# Editing an antibody Fv against hypoxic response protein 1

The starting design is an antibody Fv modelled against hypoxic response protein 1 from Planctomycetia.

Target: MKKNESVTKIMSANPVSIGQNEPVSAARKLLDEKGIHHLPITDGDQLVGILTSNDFLRVSFGEFGNQDARSLDAILDHTYKLADLMNADPVSIGSHDTVRDAATILANHNFHSVPVVDGARLVGIVTSSDLIQYLLDQY

Starting design: VH: QVQLQQSGPGLVKPSQTLSLTCAISGDSVSSDFIFWNWIRQSPSRGLEWLGRILSYETWTNDYALSVKSRITINPDTSKNQFSLQLNSVTPEDTAVYYCARLVITPDGRILIWGQGTLVTVSS VL: DIQMTQSPSSLSASVGDRVTITCRASQTINDDLAWYQQKPGKAPKLLIYAASRLQSGVPSRFSGSGSGTDFTLTISSLQPEDFATYYCQQYYSGRTFGQGTKVEIK

Structure prediction before any mutation:
């Protein structure tokens, strides 16, 4: 790995994200249908939280009984806002930080991605898969 | 101020159907996203959740496995009520029966109980 | 069915005592556990949901802890109005109650 390589070289720029006022079911669908596991939550272009597939595992779906997917989505949207489920203080890195900085954060936490910000503005996301692909490209 | 008022016979013979009604005031049984439950309590079995219904576009139900083959919970929108029917009862079905209204919120649960009805299953 | 086992079945305590009641699930239920208080002739009252979250209007001397299979209700300083029977209830898959724990005056 090259020392001090910019995180922007490996990040997914303009990541899939969702506005904080969007329905919970819309976030659930993005996580499921897009094959992503980490969804930045925004206020305009500002990062205000992150939602993961694991956050939905902590919702007590058994409390709602045997519901079809459409009814479950309606109950979720009636019961919760994204702010109720998201991590509102996500660990992030700056757009001027390095691949090493991203790898350090992911190695030291039980995370699978880290958002990249310029100030508070969301500009990208780096996943563990991005780091693995970067390593593979060095061979 | 939502209140639940239960009614139904207090004595049922074995093999017959137990039928109870829960009348609702201060809310509509057809309000979306409200769970309308039946629970019972006996000395031998303790507290048992029997089942519930929910309205959103259509009615859905969820019944306890122990009674699933014998239980039906129905709304009656014209009378603003919901009912319990339990078929083929035995003395083990003797209990105090409660209806309950549950609303789930991010910050807690809103749970309102009926007054309870003792039903004895005996010859 | 997920079976819920409470311990003890009954206990005697004095006002001001710290009381601890345990509940074990037959399989993991994550945090999908509630604690109820019931006094004679009355319907159960919800105290704790999501294993550790205090229901609105419930005194802060009540607390819940645990996750997975082992859960605890604690009353930090028992008050006269706390003499009652306590039930745990899982809502992970179906809804099943423990057999209850009667807290009696010593």
């Amino acid at each position: 790995m090259k020392k001090n390589e910019s995180v922007t070289k490996i990040m997914s720029a303009n990541p899939v994200s969702i506005g904080q006022n969007e329905p919970v079911s819309a976030a659930r669908k993005l996580l499921d249908e897009k094959g992503i596991h980490h969804l930045p939550i925004t206020d305009g272009d500002q990062l205000v939280g992150i939602l993961t597939s694991n956050d939905f595992l902590r919702v007590s779906f058994g409390e709602f009984g045997n519901q079809d997917a459409r009814s479950l989505d309606a109950i979720l949207d009636h019961t919760y806002k994204l702010a109720d489920l998201m991590n509102a203080d996500p660990v992030s890195i700056g757009s001027h930080d390095t691949v090493r900085d991203a790898a350090t954060i992911l190695a030291n936490h039980n995370f699978h991605s880290v958002p990249v910000v310029d100030g508070a503005r969301l500009v990208g996301i780096v996943t563990s898969s991005d780091l693995i692909q970067y390593l593979l490209d060095q061979y | 101020q939502v209140q639940l008022q239960q009614s139904g016979p207090g004595l049922v013979k074995p093999s017959q159907t137990l039928s109870l009604t829960c009348a609702i005031s201060g809310d509509s049984v057809s309000s979306d996203f409200i769970f309308w439950n039946w629970i019972r309590q006996s000395p031998s079995r303790g507290l048992e959740w029997l089942g519930r219904i929910l309205s959103y576009e259509t009615w859905t139900n969820d019944y306890a496995l122990s009674v699933k083959s014998r239980i039906t919970i129905n709304p009656d929108t014209s009378k603003n009520q919901f009912s319990l029917q339990l078929n083929s009862v035995t003395p083990e079905d003797t209990a105090v029966y409660y209806c309950a209204r549950l609303v789930i919120t991010p910050d807690g649960r809103i749970l309102i109980w009926g007054q309870g009805t003792l039903v004895t299953v005996s010859s | 069915d997920i079976q819920m086992t409470q311990s003890p079945s009954s206990l005697s305590a004095s006002v001001g005592d710290r009381v601890t009641i345990t509940c074990r699930a037959s399989q993991t239920i994550n945090d999908d556990l509630a604690w109820y208080q019931q006094k004679p002739g009355k319907a159960p009252k919800l105290l704790i949901y999501a294993a550790s979250r205090l229901q609105s209007g419930v005194p802060s001397r009540f607390s819940g802890s645990g996750s997975g299979t082992d859960f605890t209700l604690t009353i930090s300083s028992l008050q006269p109005e706390d003499f009652a029977t306590y039930y745990c209830q899982q809502y992970y898959s179906g809804r099943t109650f423990g057999q209850g724990t009667k807290v009696e005056i010593k």

Every structure and every effect on binding described here comes from computation, not experiment. Numbering runs sequentially along each chain. Binder residues are marked VH or VL, and unmarked residues belong to the target.

The Fv sits across a loop and its flanking helices. VH F33, VH L54 and VH Y56 cover the helical stretch from S71 to H78, and VH E57 pairs with R70. CDR-H3 and CDR-L3 meet the loop around E63. Each variant is built on the best design so far, the incumbent.

## VL D32L and VL R95K

VL D32 hydrogen-bonds to S60, and VL R95 to the backbone of E63. One would expect the variant to bind more tightly than the start, so it becomes the incumbent.

VL L32 packs against R58, while VL K95 forms a salt bridge with E63. Either the nonpolar contact or the charge pairing could explain the gain.

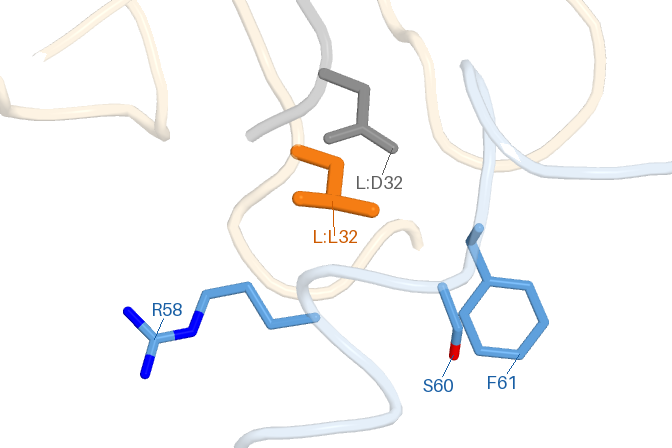
VL D32L near target R58, S60 and F61, with the old side chain gray, the new one orange and target residues blue. These views use one predicted model apiece and draw its polar contacts as dashes; the description keeps to bonds found in a majority of the models.

## VH I104Y

VH I104, in CDR-H3, rests against E63 and F64. Under this edit, predicted affinity goes down, and the incumbent stays.

The tyrosine hydrogen-bonds to E63 but loses F64, and the pose shifts. In these surroundings, the larger ring may not fit without displacing the Fv.

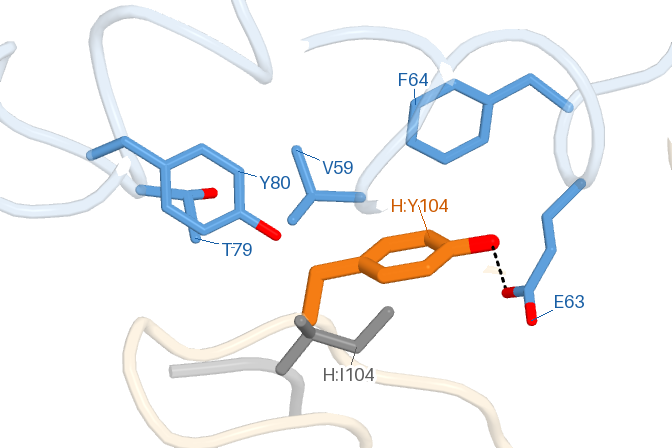
VH I104Y with target V59, E63, F64, T79 and Y80.

## VH R109K, VL R53T and VL Y92G

VH R109 forms a salt bridge with E63, and VL R53 has no steady contact. VL Y92 lies against F61, with a backbone hydrogen bond to G62. With the edits introduced, modelled affinity holds about steady, and none is kept.

Lysine preserves the salt bridge, while neither VL replacement holds the target. New packing elsewhere, on T79 and G62, may offset the losses.

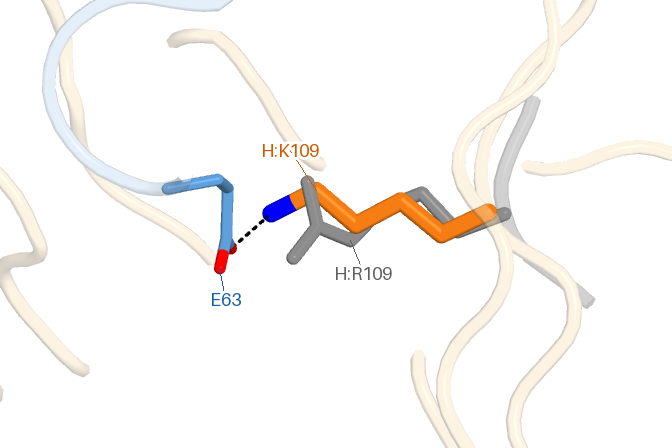
VH R109K beside target E63.

## VH F33E

VH F33, in CDR-H1, covers A74, I75 and H78. In this variant, the binder's predicted hold is far weaker, and the edit is dropped.

No reliable pose emerges. A carboxylate is probably costly to bury against this largely nonpolar helix face.

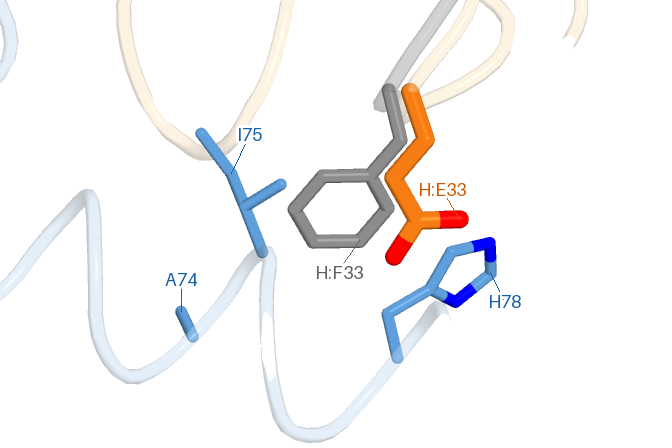
VH F33E laid onto the incumbent's pose, with target A74, I75 and H78.

## VH F33M, VH L102K and VL D31N

VH F33 sits on that same helix, VH L102 contacts E63, and VL D31 grazes R58. The computed verdict is a large impairment, so the incumbent stands.

Again, the Fv cannot be placed with confidence. Methionine may be a poor substitute for the flat ring, though the other edits could also be responsible.

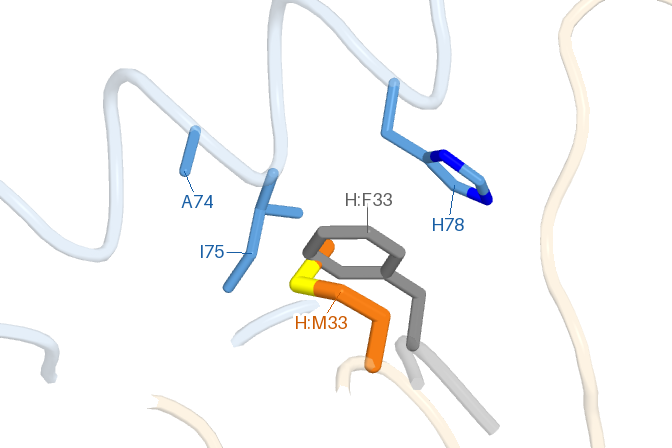
VH F33M with target A74, I75 and H78.

## VH Y56F and VL K95Y

VH Y56 rests on S71 and A74, and VL K95 pairs with E63. Together, these edits impair predicted binding and are set aside.

VH F56 keeps the same packing, whereas VL Y95 touches E63 without a salt bridge. The lost charge is a plausible cause, though it is not tested alone.

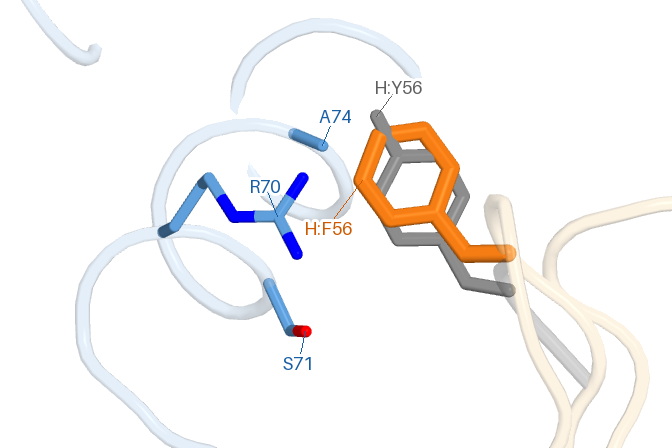
VH Y56F near target R70, S71 and A74.

## VH I104M and VH P106L

VH I104 contacts E63 and F64, while VH P106 meets Y80 and D84. One would expect this variant to bind far more weakly than the incumbent, which remains.

The model finds no convincing pose, leaving no contacts to explain the drop. Replacing both residues may disturb the shape of CDR-H3.

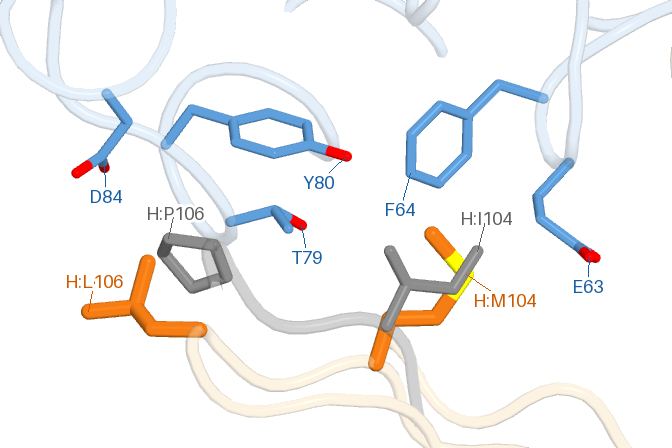
VH I104M and VH P106L with target E63, F64, T79, Y80 and D84.

## VH R109S

VH R109 lies against E63 and forms a salt bridge with it. Under this edit, computed affinity goes up, making a new incumbent.

The serine contacts F61 and the pose shifts, bringing VH F35 onto I75, VH R52 onto E63 and VH I104 onto S60. Removing a long side chain seems to let the Fv settle better, while other basic residues still serve E63.

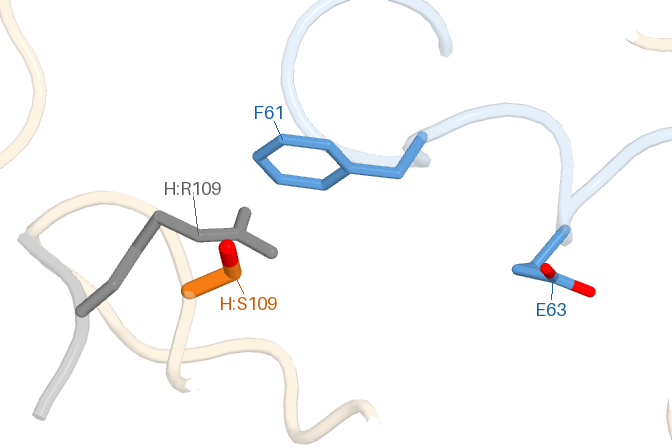
VH R109S with target F61 and E63.

## VH G108Q and VH S109R

VH G108 just brushes F61, and VH S109 packs against it. With both edits introduced, predicted affinity falls, and neither carries forward.

VH Q108 finds no steady partner. Arginine regains its E63 salt bridge, but the pose shifts and the packing just gained on I75, E63 and S60 disappears. This fits a preference for a small residue at VH 109, although the glutamine may contribute.

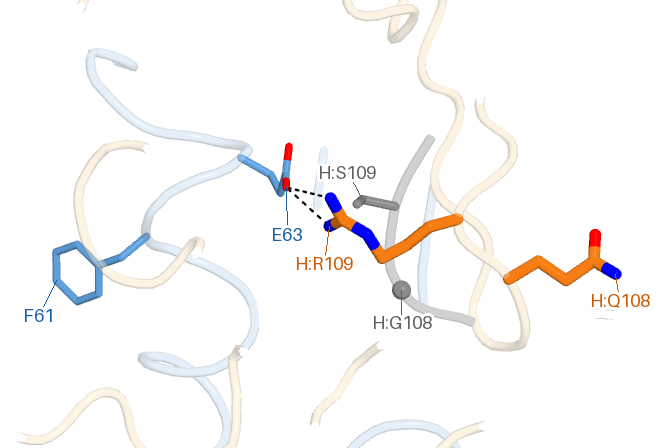
VH S109R and VH G108Q near target F61 and E63.

## VH R52D, VH I104F and VL D31N

VH R52 now pairs with E63, and VH I104 touches S60, F64 and Y80. VL D31 hydrogen-bonds to N54 and pairs with R58. The variant's modelled hold is far weaker, so it is discarded.

No dependable pose remains. The edits remove charged partners for E63 and R58, and aspartate could repel E63, but no single edit can be blamed.

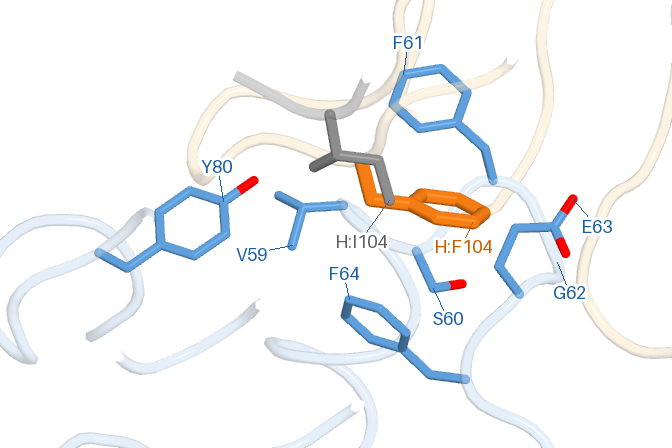
VH I104F laid onto the incumbent's pose, with target V59, S60, F61, G62, E63, F64 and Y80.

## VH I104Y, VL L32I and VL K95R

VH I104 touches S60, F64 and Y80, VL L32 covers L57 and R58, and VL K95 contacts G62 and pairs with E63. The prediction is an improvement, and this variant becomes the incumbent.

VH Y104 hydrogen-bonds to the S60 backbone and packs along S60, F61, E63 and F64. VL I32 keeps leucine's partners. VL R95 retains the salt bridge and adds hydrogen bonds to the F61 and G62 backbone.

The tyrosine that fared poorly earlier may fit now because VH S109 leaves room, but the VL edits could account for the gain.

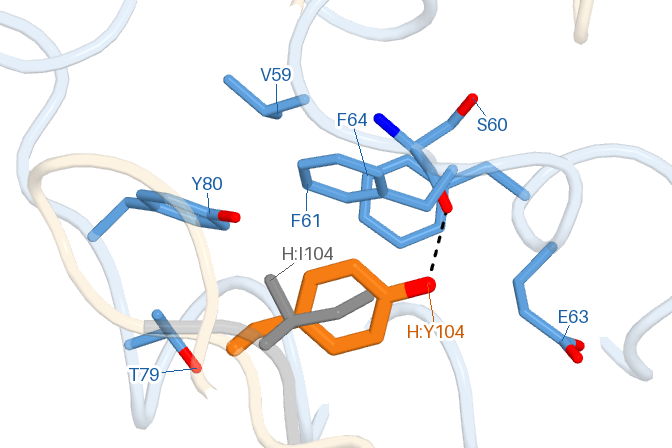
VH I104Y with target V59, S60, F61, E63, F64, T79 and Y80.

## VH L102I, VL A50I and VL R53L

VH L102 skims F61. VL A50 packs against R58, and VL R53 puts its own positive charge nearby. These edits greatly impair predicted binding and are dropped.

VH I102 and VL L53 make no steady contact, and VL I50 only grazes R58. The pose shifts, breaking the VH R52 salt bridge with E63. Branched side chains may crowd the interface, outweighing any relief from charge repulsion.

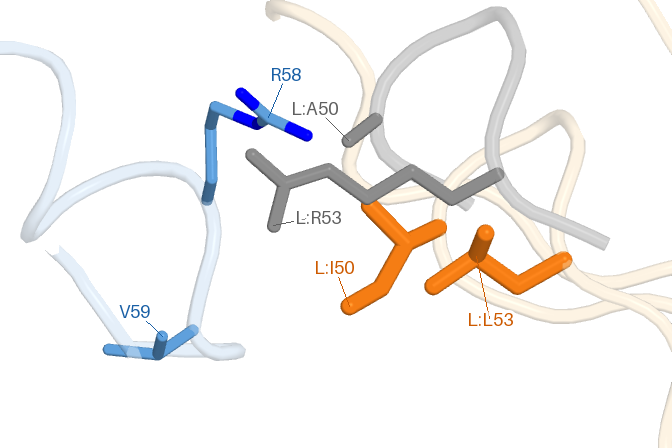
VL A50I and VL R53L near target R58 and V59.

## VH R52Y and VL Y49F

VH R52 pairs with E63, and the framework residue VL Y49 lies against F61. One would expect much weaker binding from this variant, so the incumbent stays.

VH Y52 hydrogen-bonds to Q67 instead, while VL F49 leaves F61 and barely reaches R58. Losing either the salt bridge or the aromatic packing could explain the drop.

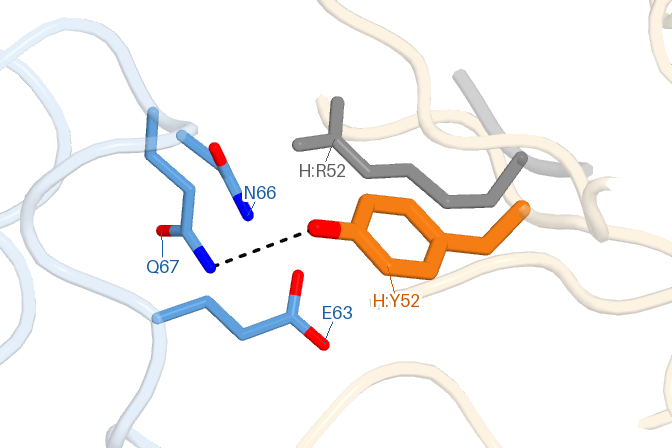
VH R52Y with target E63, N66 and Q67.

## VH P106N

VH P106 now only brushes T79, Y80 and D84. Under this edit, predicted affinity is about the same, and proline stays.

Asparagine touches those residues just as lightly, suggesting that this position contributes little in the current pose.

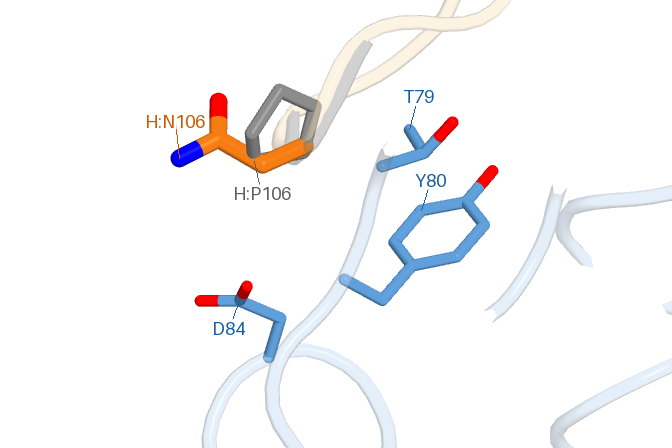
VH P106N near target T79, Y80 and D84.

## The final design

The best design carries VH I104Y, VH R109S and VL D32I, with VL 95 back at arginine. Its modelled interface is confident, and it is predicted to bind far better than the start.

Final design: VH: QVQLQQSGPGLVKPSQTLSLTCAISGDSVSSDFIFWNWIRQSPSRGLEWLGRILSYETWTNDYALSVKSRITINPDTSKNQFSLQLNSVTPEDTAVYYCARLVYTPDGSILIWGQGTLVTVSS VL: DIQMTQSPSSLSASVGDRVTITCRASQTINDILAWYQQKPGKAPKLLIYAASRLQSGVPSRFSGSGSGTDFTLTISSLQPEDFATYYCQQYYSGRTFGQGTKVEIK

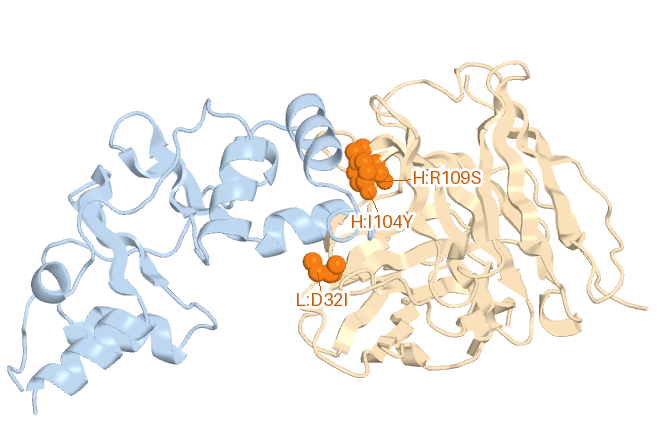
The whole final complex, with the target pale blue, the binder pale orange and side chains that differ from the start as orange spheres.

## What this target wants

On the helix around I75, the predictions favor aromatic and nonpolar cover from VH F33, VH F35, VH L54 and VH Y56, with VH E57 pairing with R70.

At the loop, they favor positive charges at VH 52 and VL 95 for E63, and a small residue at VH 109 beside F61. In that setting, VH Y104 both packs along the loop and bonds to its backbone, while VL Y49 and VL Y91 also contact F61. Around L57 and R58, the favored design has an aliphatic residue at VL 32, an acid at VL 31 and a small alanine at VL 50.

The clearest thing to avoid is an acid at VH 33. Variants that remove the charge at VH 52 or VL 95, or enlarge VL 50, also fare worse in the predictions, though always alongside other edits. Nor is every salt bridge worth keeping: at VH 109, the model prefers to give one up.